# Substitutions at the interface of a nanobody designed against Mesonia GreAB

## The starting interface

The starting design is a 114-residue nanobody modelled against an acidic patch on the transcription elongation factor GreAB from Mesonia. All structures and binding effects described here are computed, and none has been measured.

Target sequence: MKYGSHIIEKKEYVYMKRLLNISGYDHTLAHKMALEKLALKLEDSIIVDEEEMPADIVRLNSKLIIKSISNSSTMPLQIVIPMEEDLRNQKLSVLSPLPVALIGYSEGDIVALAFTNETTASYVIQKVKQDIEAHKIDIPI

Starting nanobody: QVQLVESGGGLVQAEGSLRLSCLVSGDIFSVALLGWYRQAPGKQREFVARIIGEDDTKYADSVRGRFTISKDNSKKTLYLQMGSLQPEDTAVYYCRLRYRDDYWGQGTQVTVSS

Predicted starting complex, target first:
Amino acid sequence: MKYGSHIIEKKEYVYMKRLLNISGYDHTLAHKMALEKLALKLEDSIIVDEEEMPADIVRLNSKLIIKSISNSSTMPLQIVIPMEEDLRNQKLSVLSPLPVALIGYSEGDIVALAFTNETTASYVIQKVKQDIEAHKIDIPI
Amino acid sequence: QVQLVESGGGLVQAEGSLRLSCLVSGDIFSVALLGWYRQAPGKQREFVARIIGEDDTKYADSVRGRFTISKDNSKKTLYLQMGSLQPEDTAVYYCRLRYRDDYWGQGTQVTVSS
């Protein structure tokens, strides 16, 4: 972990905390586990202002390239708010297990995604691009 | 409890130099994001510089090339070396520590005479 802690921008922190508060009743076990992991990550993160943010931190609207350690395959994705989820275009909700695992890490970090059977998948964050186009953080609800 | 104490402010002539220090109590110094802000009379507090980890630094455009942020983990002290000072750099300078909570020092006055 490049910076020694997860780093999250204050407005994104507030937004994700609000998402957790309104998403507490989940229909699937996997979704509930992702929400719990996001809550723990938010409590264990450095919260900073936009002016302080490192450019290589995975955040809302980040476009990423990640590499699976086990099979060396690469995957592009973009982390988006739930309303903008579009799996056909690799736009994954911030509330999904993989985005939850990636948020707050930096380019070059290795991230583990733990499954319910205690197996893990590990990914290298190869590239982080900040994409501010066409996205606004809307007031939830 | 984390406390931040700034020192090194004062009166300096234009083109002069000044070094600010911020002594931090607490165990989170080395892992926190540390920064300097300033507030001129009648203006909002503005970002000056921050450091995270050992040497990842960022500066406001207005001070880039003139100011240098650094830290000494063994002394739990954050520094701001200010060079080529101009009257518009006149402000109260605040030390800030970011971890899970947000901590501010009381500020130190820097006055640059023309």

Numbering is sequential along each chain and follows no antibody scheme. In CDR3, Arg96 and Arg98 form salt bridges with target Asp49 and Glu52, Tyr99 rests on target Ile46, and Arg100 pairs with target Asp44. CDR1 places Leu33 against target Val48 and Glu52. In CDR2, Ile52 and Asp56 meet target Tyr3, while Arg50 and Lys58 hydrogen-bond to the target backbone. Framework residues Tyr37 and Phe47 also contact the acidic patch.

Each round modifies the working design, meaning the best design so far. Substitutions always refer to the nanobody.

## CDR2 and the flanking loops

Round 1 introduces p.Ile52Tyr/p.Tyr99Leu, and predicted affinity is much lower. Ile52 had rested against target Tyr3 and Ile7, and Tyr99 against target Ile46, but the variant cannot be placed reliably. Tyrosine may crowd the CDR2 site, although either change could be responsible. The starting design is kept.

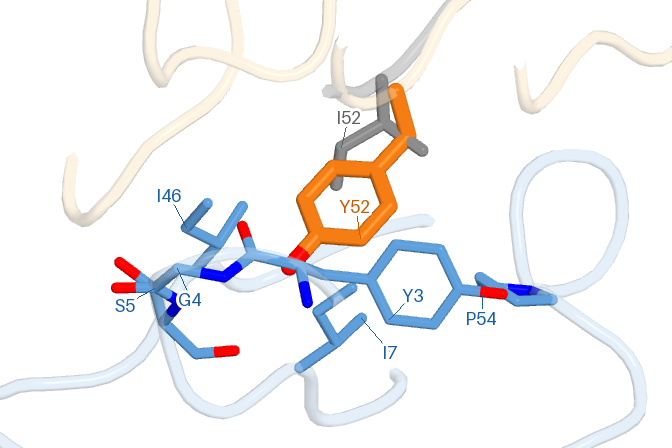
The p.Ile52Tyr substitution, overlaid on the earlier pose near target Tyr3, Ile7 and Pro54, with the old side chain gray, the new one orange and target residues blue. Here and below, any dashes link polar atoms that lie close in one sampled model; only those that persist from model to model count as bonds in the text.

In round 2, p.Asp56Phe is predicted to diminish binding greatly and is discarded. Aspartate had packed against target Tyr3 and hydrogen-bonded to it. Phenylalanine is bulkier and cannot make that bond, which may explain why no dependable binding mode emerges.

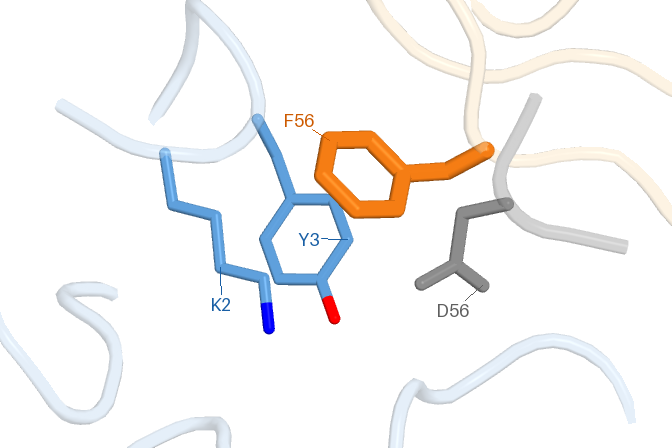
The p.Asp56Phe substitution beside target Lys2 and Tyr3.

Round 3 tests p.Leu33Ile/p.Lys58Arg, with much lower predicted affinity. Leu33 had contacted target Val48 and Glu52, and Lys58 had bonded to the backbone of target Glu51. Both changes preserve chemical class, yet the variant's position is uncertain, and the pair is dropped.

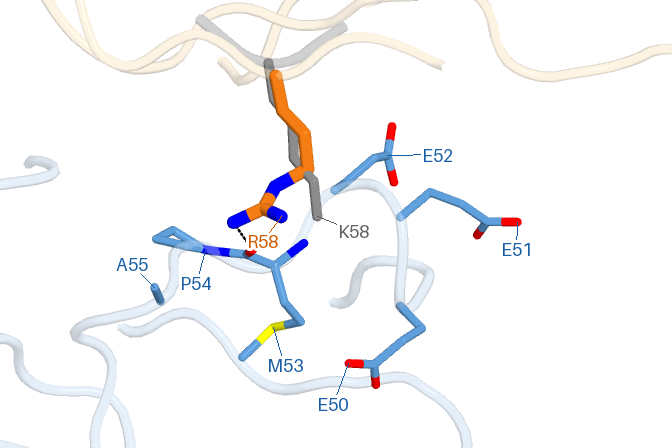
The p.Lys58Arg substitution beside target Glu50 through Ala55.

Alone in round 4, p.Leu33Ile is also predicted to diminish binding greatly and is rejected. It suffices to unsettle the modelled complex, leaving the effect of Arg58 unknown. Isoleucine branches closer to the backbone than leucine, and the same bulk in that shape may fit poorly against target Val48 and Glu52.

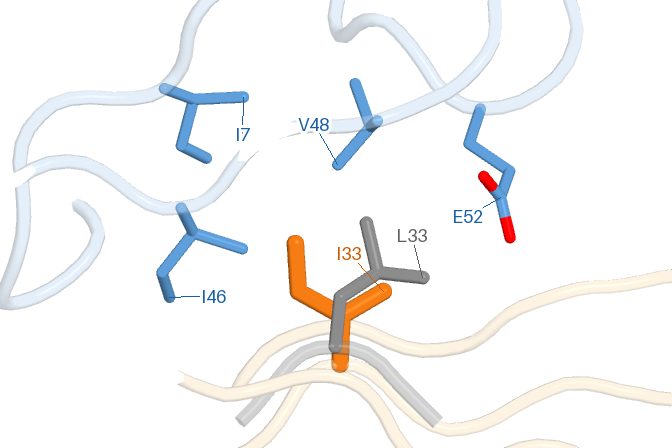
The p.Leu33Ile substitution among target Ile7, Ile46, Val48 and Glu52.

## The loops around target Tyr3 and Ile46

Round 5 makes p.Val31Pro, and predicted affinity is higher. Valine only grazed target Ile46, and proline lightly touches both it and target Tyr3. Such faint contacts explain little, but proline's restricted backbone may hold CDR1 in a useful shape. Pro31 enters the working design.

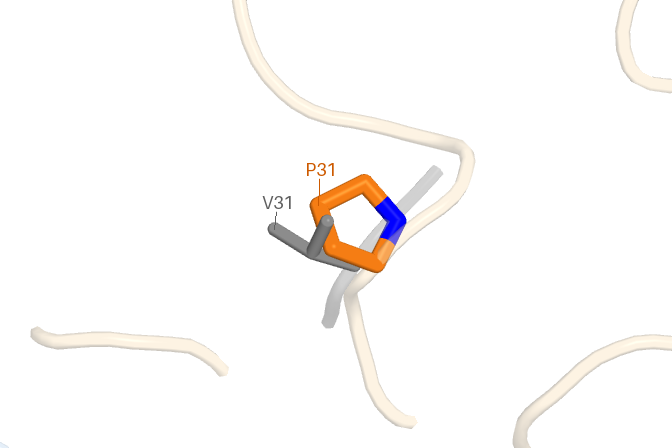
The p.Val31Pro substitution, with no target residue near enough to be drawn.

In round 6, p.Asp56Asn/p.Tyr99Ser is predicted to boost binding, and both changes are carried forward. Asn56 keeps the hydrogen bond and packing with target Tyr3 while shedding a negative charge, which may suit this acidic surface. Ser99 gives up tyrosine's packing on target Ile46 and merely brushes target Ser45 through Ile47. Elsewhere, Pro31 settles against target Gly4 and Ser5, while Arg100 loses its packing and salt bridge with target Asp44. Neither substitution can be credited separately.

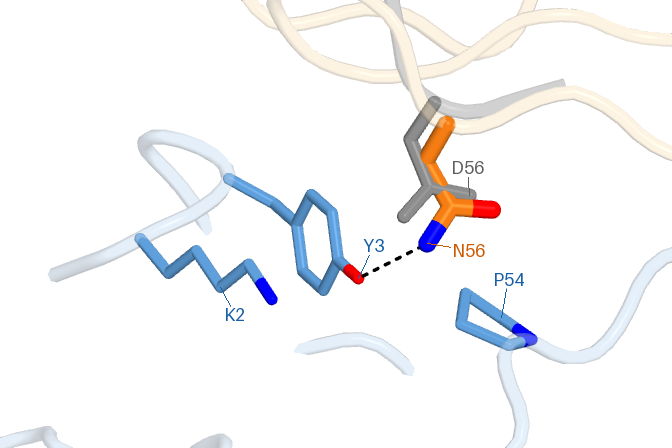
The p.Asp56Asn substitution near target Lys2, Tyr3 and Pro54.

Round 7 brings p.Leu33Val/p.Ile52Val and higher predicted affinity, so this variant becomes the working design. Val33 keeps target Val48 but releases target Glu52. Val52 stays against target Tyr3 and exchanges target Ile7 for Pro54. Shortening both hydrophobic side chains may allow a closer fit. Since valine also branches near the backbone, branching alone seems not to explain the Ile33 result.

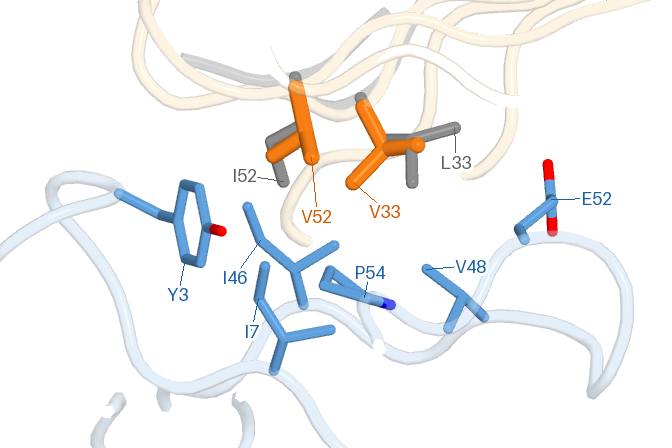
The p.Leu33Val/p.Ile52Val pair with target Tyr3, Ile7, Val48, Glu52 and Pro54.

## CDR1 and CDR3 beside the target strand

With p.Pro31Thr/p.Arg98Lys in round 8, predicted affinity is much lower, and neither change is kept. Thr31 loses proline's packing on target Gly4 and Ser5. Lys98 preserves the bond to the backbone of target Ile47, the contact with target Val48 and the salt bridge to target Glu52, but no longer pairs with target Asp49. Either loss could matter.

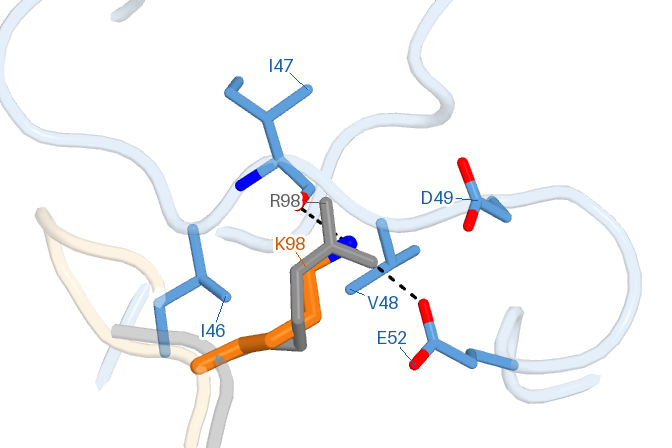
The p.Arg98Lys substitution beside target Ile47, Val48, Asp49 and Glu52.

In round 9, p.Pro31Phe/p.Ala32Gly is predicted to diminish binding sharply and is set aside. Despite its size, Phe31 only skims the target where proline had packed. Gly32, like alanine, scarcely reaches target Ile46, and Asn56 stops packing against target Tyr3. Removing proline while adding glycine may leave CDR1 too flexible.

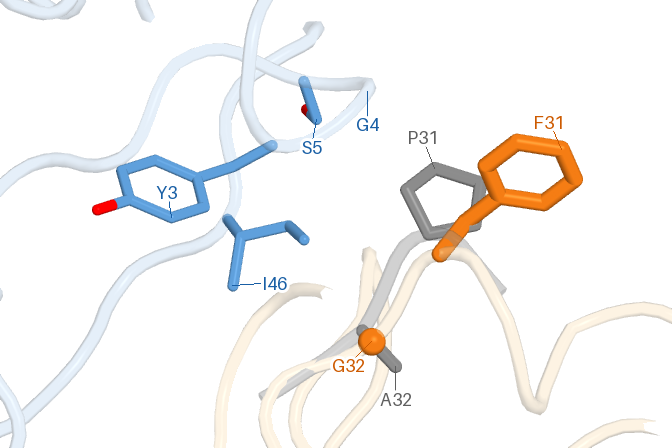
The p.Pro31Phe/p.Ala32Gly pair near target Tyr3, Gly4, Ser5 and Ile46.

Round 10 introduces p.Ser99Thr/p.Arg100Asn, and predicted affinity is lower. Both original residues touched the target only lightly. Asn100 remains peripheral, while Thr99 gains a backbone-to-backbone hydrogen bond with target Ile47, so the contacts do not explain the decline. Losing a positive charge near target Glu43 and Asp44 may contribute. The working design stands.

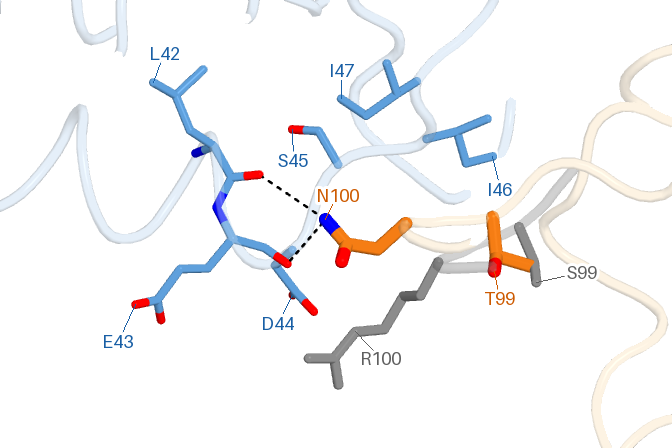
The p.Ser99Thr/p.Arg100Asn pair along target Leu42 through Ile47.

In round 11, p.Ile28Thr leaves predicted affinity essentially unchanged and is not adopted. Neither side chain makes a persistent target contact, which probably explains why this CDR1 position tolerates a more polar residue.

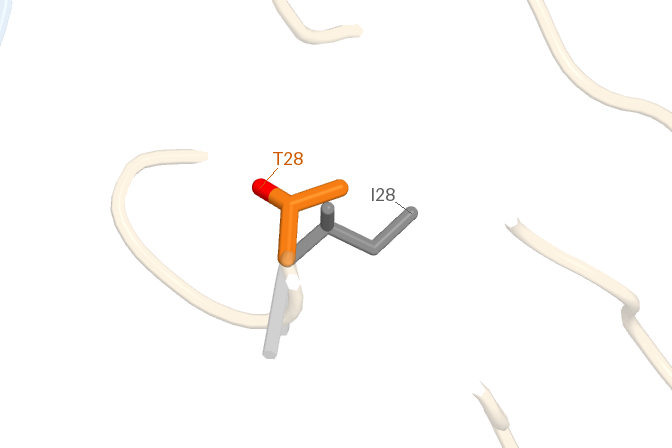
The p.Ile28Thr substitution, with no target residue within drawing distance.

## CDR2 and the charged center

Round 12 combines p.Asn56Leu/p.Arg96Trp, which is predicted to diminish binding greatly and is rejected. No reliable arrangement of the complex results. Leucine cannot reproduce asparagine's side-chain hydrogen bonding near target Tyr3, and bulky, neutral tryptophan cannot form salt bridges with target Asp49 and Glu52. Both losses are plausible causes.

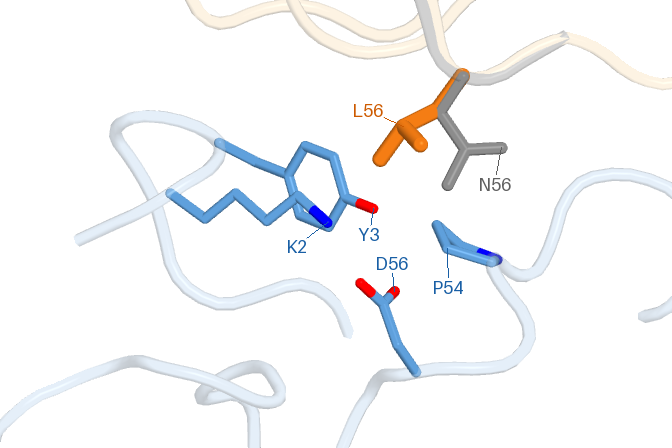
The p.Asn56Leu substitution, overlaid on the earlier pose near target Lys2, Tyr3, Pro54 and Asp56.

For p.Val52Thr in round 13, predicted affinity is much lower, so valine stays. Valine had nestled against target Tyr3 and Pro54, whereas the variant has no well-defined placement. Threonine is similar in shape but replaces a methyl group with a hydroxyl, suggesting that these rings need a nonpolar partner.

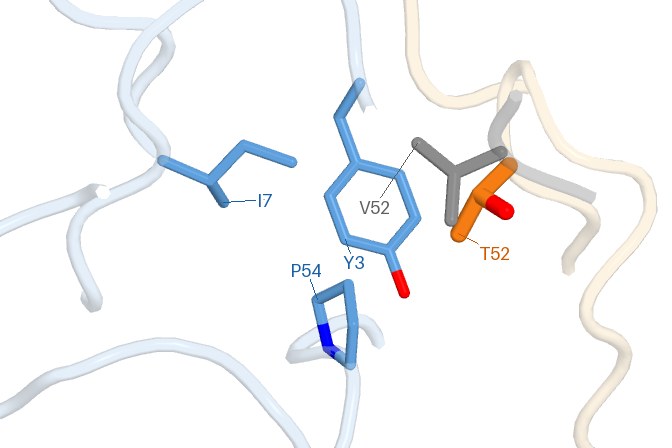
The p.Val52Thr substitution among target Tyr3, Ile7 and Pro54.

Round 14 tests p.Lys58Arg/p.Arg98Gln, and predicted affinity is far lower. Arg58 reproduces lysine's contacts with target Glu51. Gln98 lies against target Val48 and Glu52 but lacks arginine's salt bridges and its bond to the backbone of target Ile47. These losses are the likelier cause, and a new contact between Val33 and target Glu52 does not compensate. The pair is dropped.

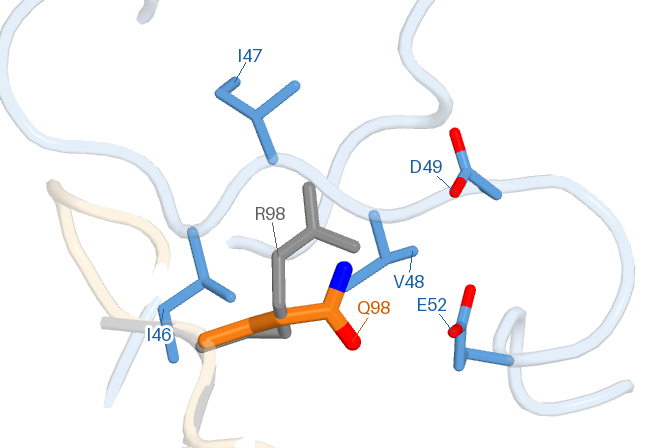
The p.Arg98Gln substitution beside target Ile47, Val48, Asp49 and Glu52.

In round 15, p.Arg96Lys/p.Arg98Glu is predicted to diminish binding severely and is discarded. Both arginines had paired with target Asp49 and Glu52, and the variant cannot be positioned with confidence. Lys96 retains a positive charge, but Glu98 would probably be repelled by those carboxylates.

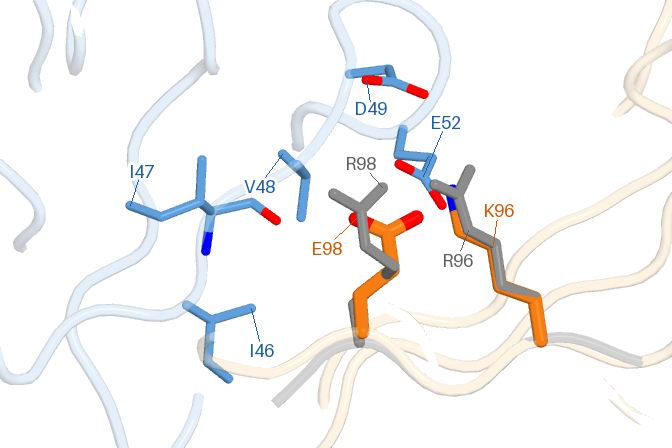
The p.Arg96Lys/p.Arg98Glu pair, overlaid on the earlier pose near target Asp49 and Glu52.

## The CDR1 contact surface

Round 16 makes p.Pro31Val/p.Val33Phe, with much lower predicted affinity. Val31 loses the packing on target Gly4 and Ser5 and only grazes target Tyr3. Phe33 reaches target Ile7 and Pro54 as well as Val48, but Arg98 no longer packs against target Val48. The ring may displace its neighbors, though losing proline could also account for the result. Neither change is retained.

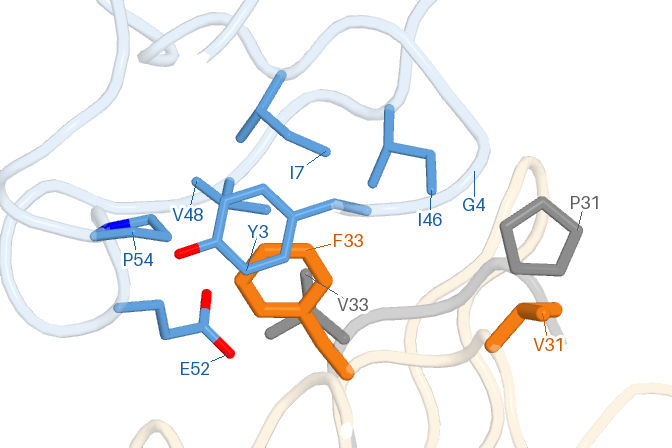
The p.Pro31Val/p.Val33Phe pair near target Tyr3, Ile7, Val48 and Pro54.

In round 17, p.Pro31Thr alone is predicted to diminish binding greatly, and proline is kept. Packing against target Gly4 and Ser5 gives way to glancing contacts with target Tyr3, Gly4 and Ile46. Because this change is so costly by itself, the decline in round 8 cannot be assigned to Lys98.

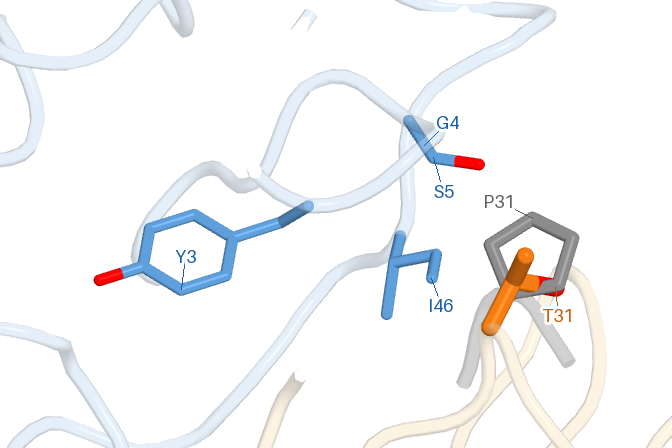
The p.Pro31Thr substitution near target Tyr3, Gly4, Ser5 and Ile46.

## The whole interface

The best design overall comes from round 7 and carries p.Val31Pro/p.Leu33Val/p.Ile52Val/p.Asp56Asn/p.Tyr99Ser. Its predicted affinity is much higher than that of the starting design, and its interface is modelled with confidence.

Final nanobody: QVQLVESGGGLVQAEGSLRLSCLVSGDIFSPAVLGWYRQAPGKQREFVARIVGEDNTKYADSVRGRFTISKDNSKKTLYLQMGSLQPEDTAVYYCRLRSRDDYWGQGTQVTVSS

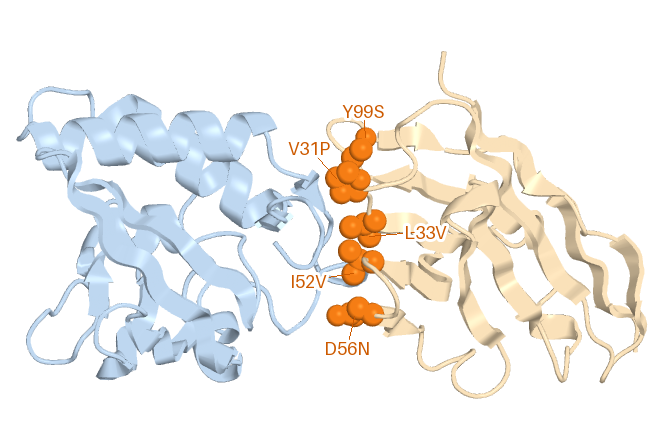
The final complex, with the target pale blue, the nanobody pale orange and side chains that differ from the start as orange spheres.

The predictions favor a positively charged center, with Arg96 and Arg98 facing target Asp49 and Glu52. Around it, Tyr37 hydrogen-bonds to target Glu52, Phe47 rests on target Glu51, and Arg50 and Lys58 bond to the backbone of target Glu51 through Met53. Tyr37, Phe47 and Arg50 are never varied, and Lys58, Arg96 and Arg98 change only in paired substitutions, so their individual importance is inferred.

Beside this center, the predictions favor proline at binder position 31 against target Gly4 and Ser5, and small hydrophobic residues at 33 and 52, best seen as a pair of valines against target Val48, Tyr3 and Pro54. A neutral hydrogen-bonding residue at 56, facing target Tyr3, fares well together with serine at 99. The changes to avoid are replacing Pro31, placing isoleucine at 33 or a polar group at 52, adding aromatic bulk at 33, 52 or 56, and removing or reversing positive charge in CDR3.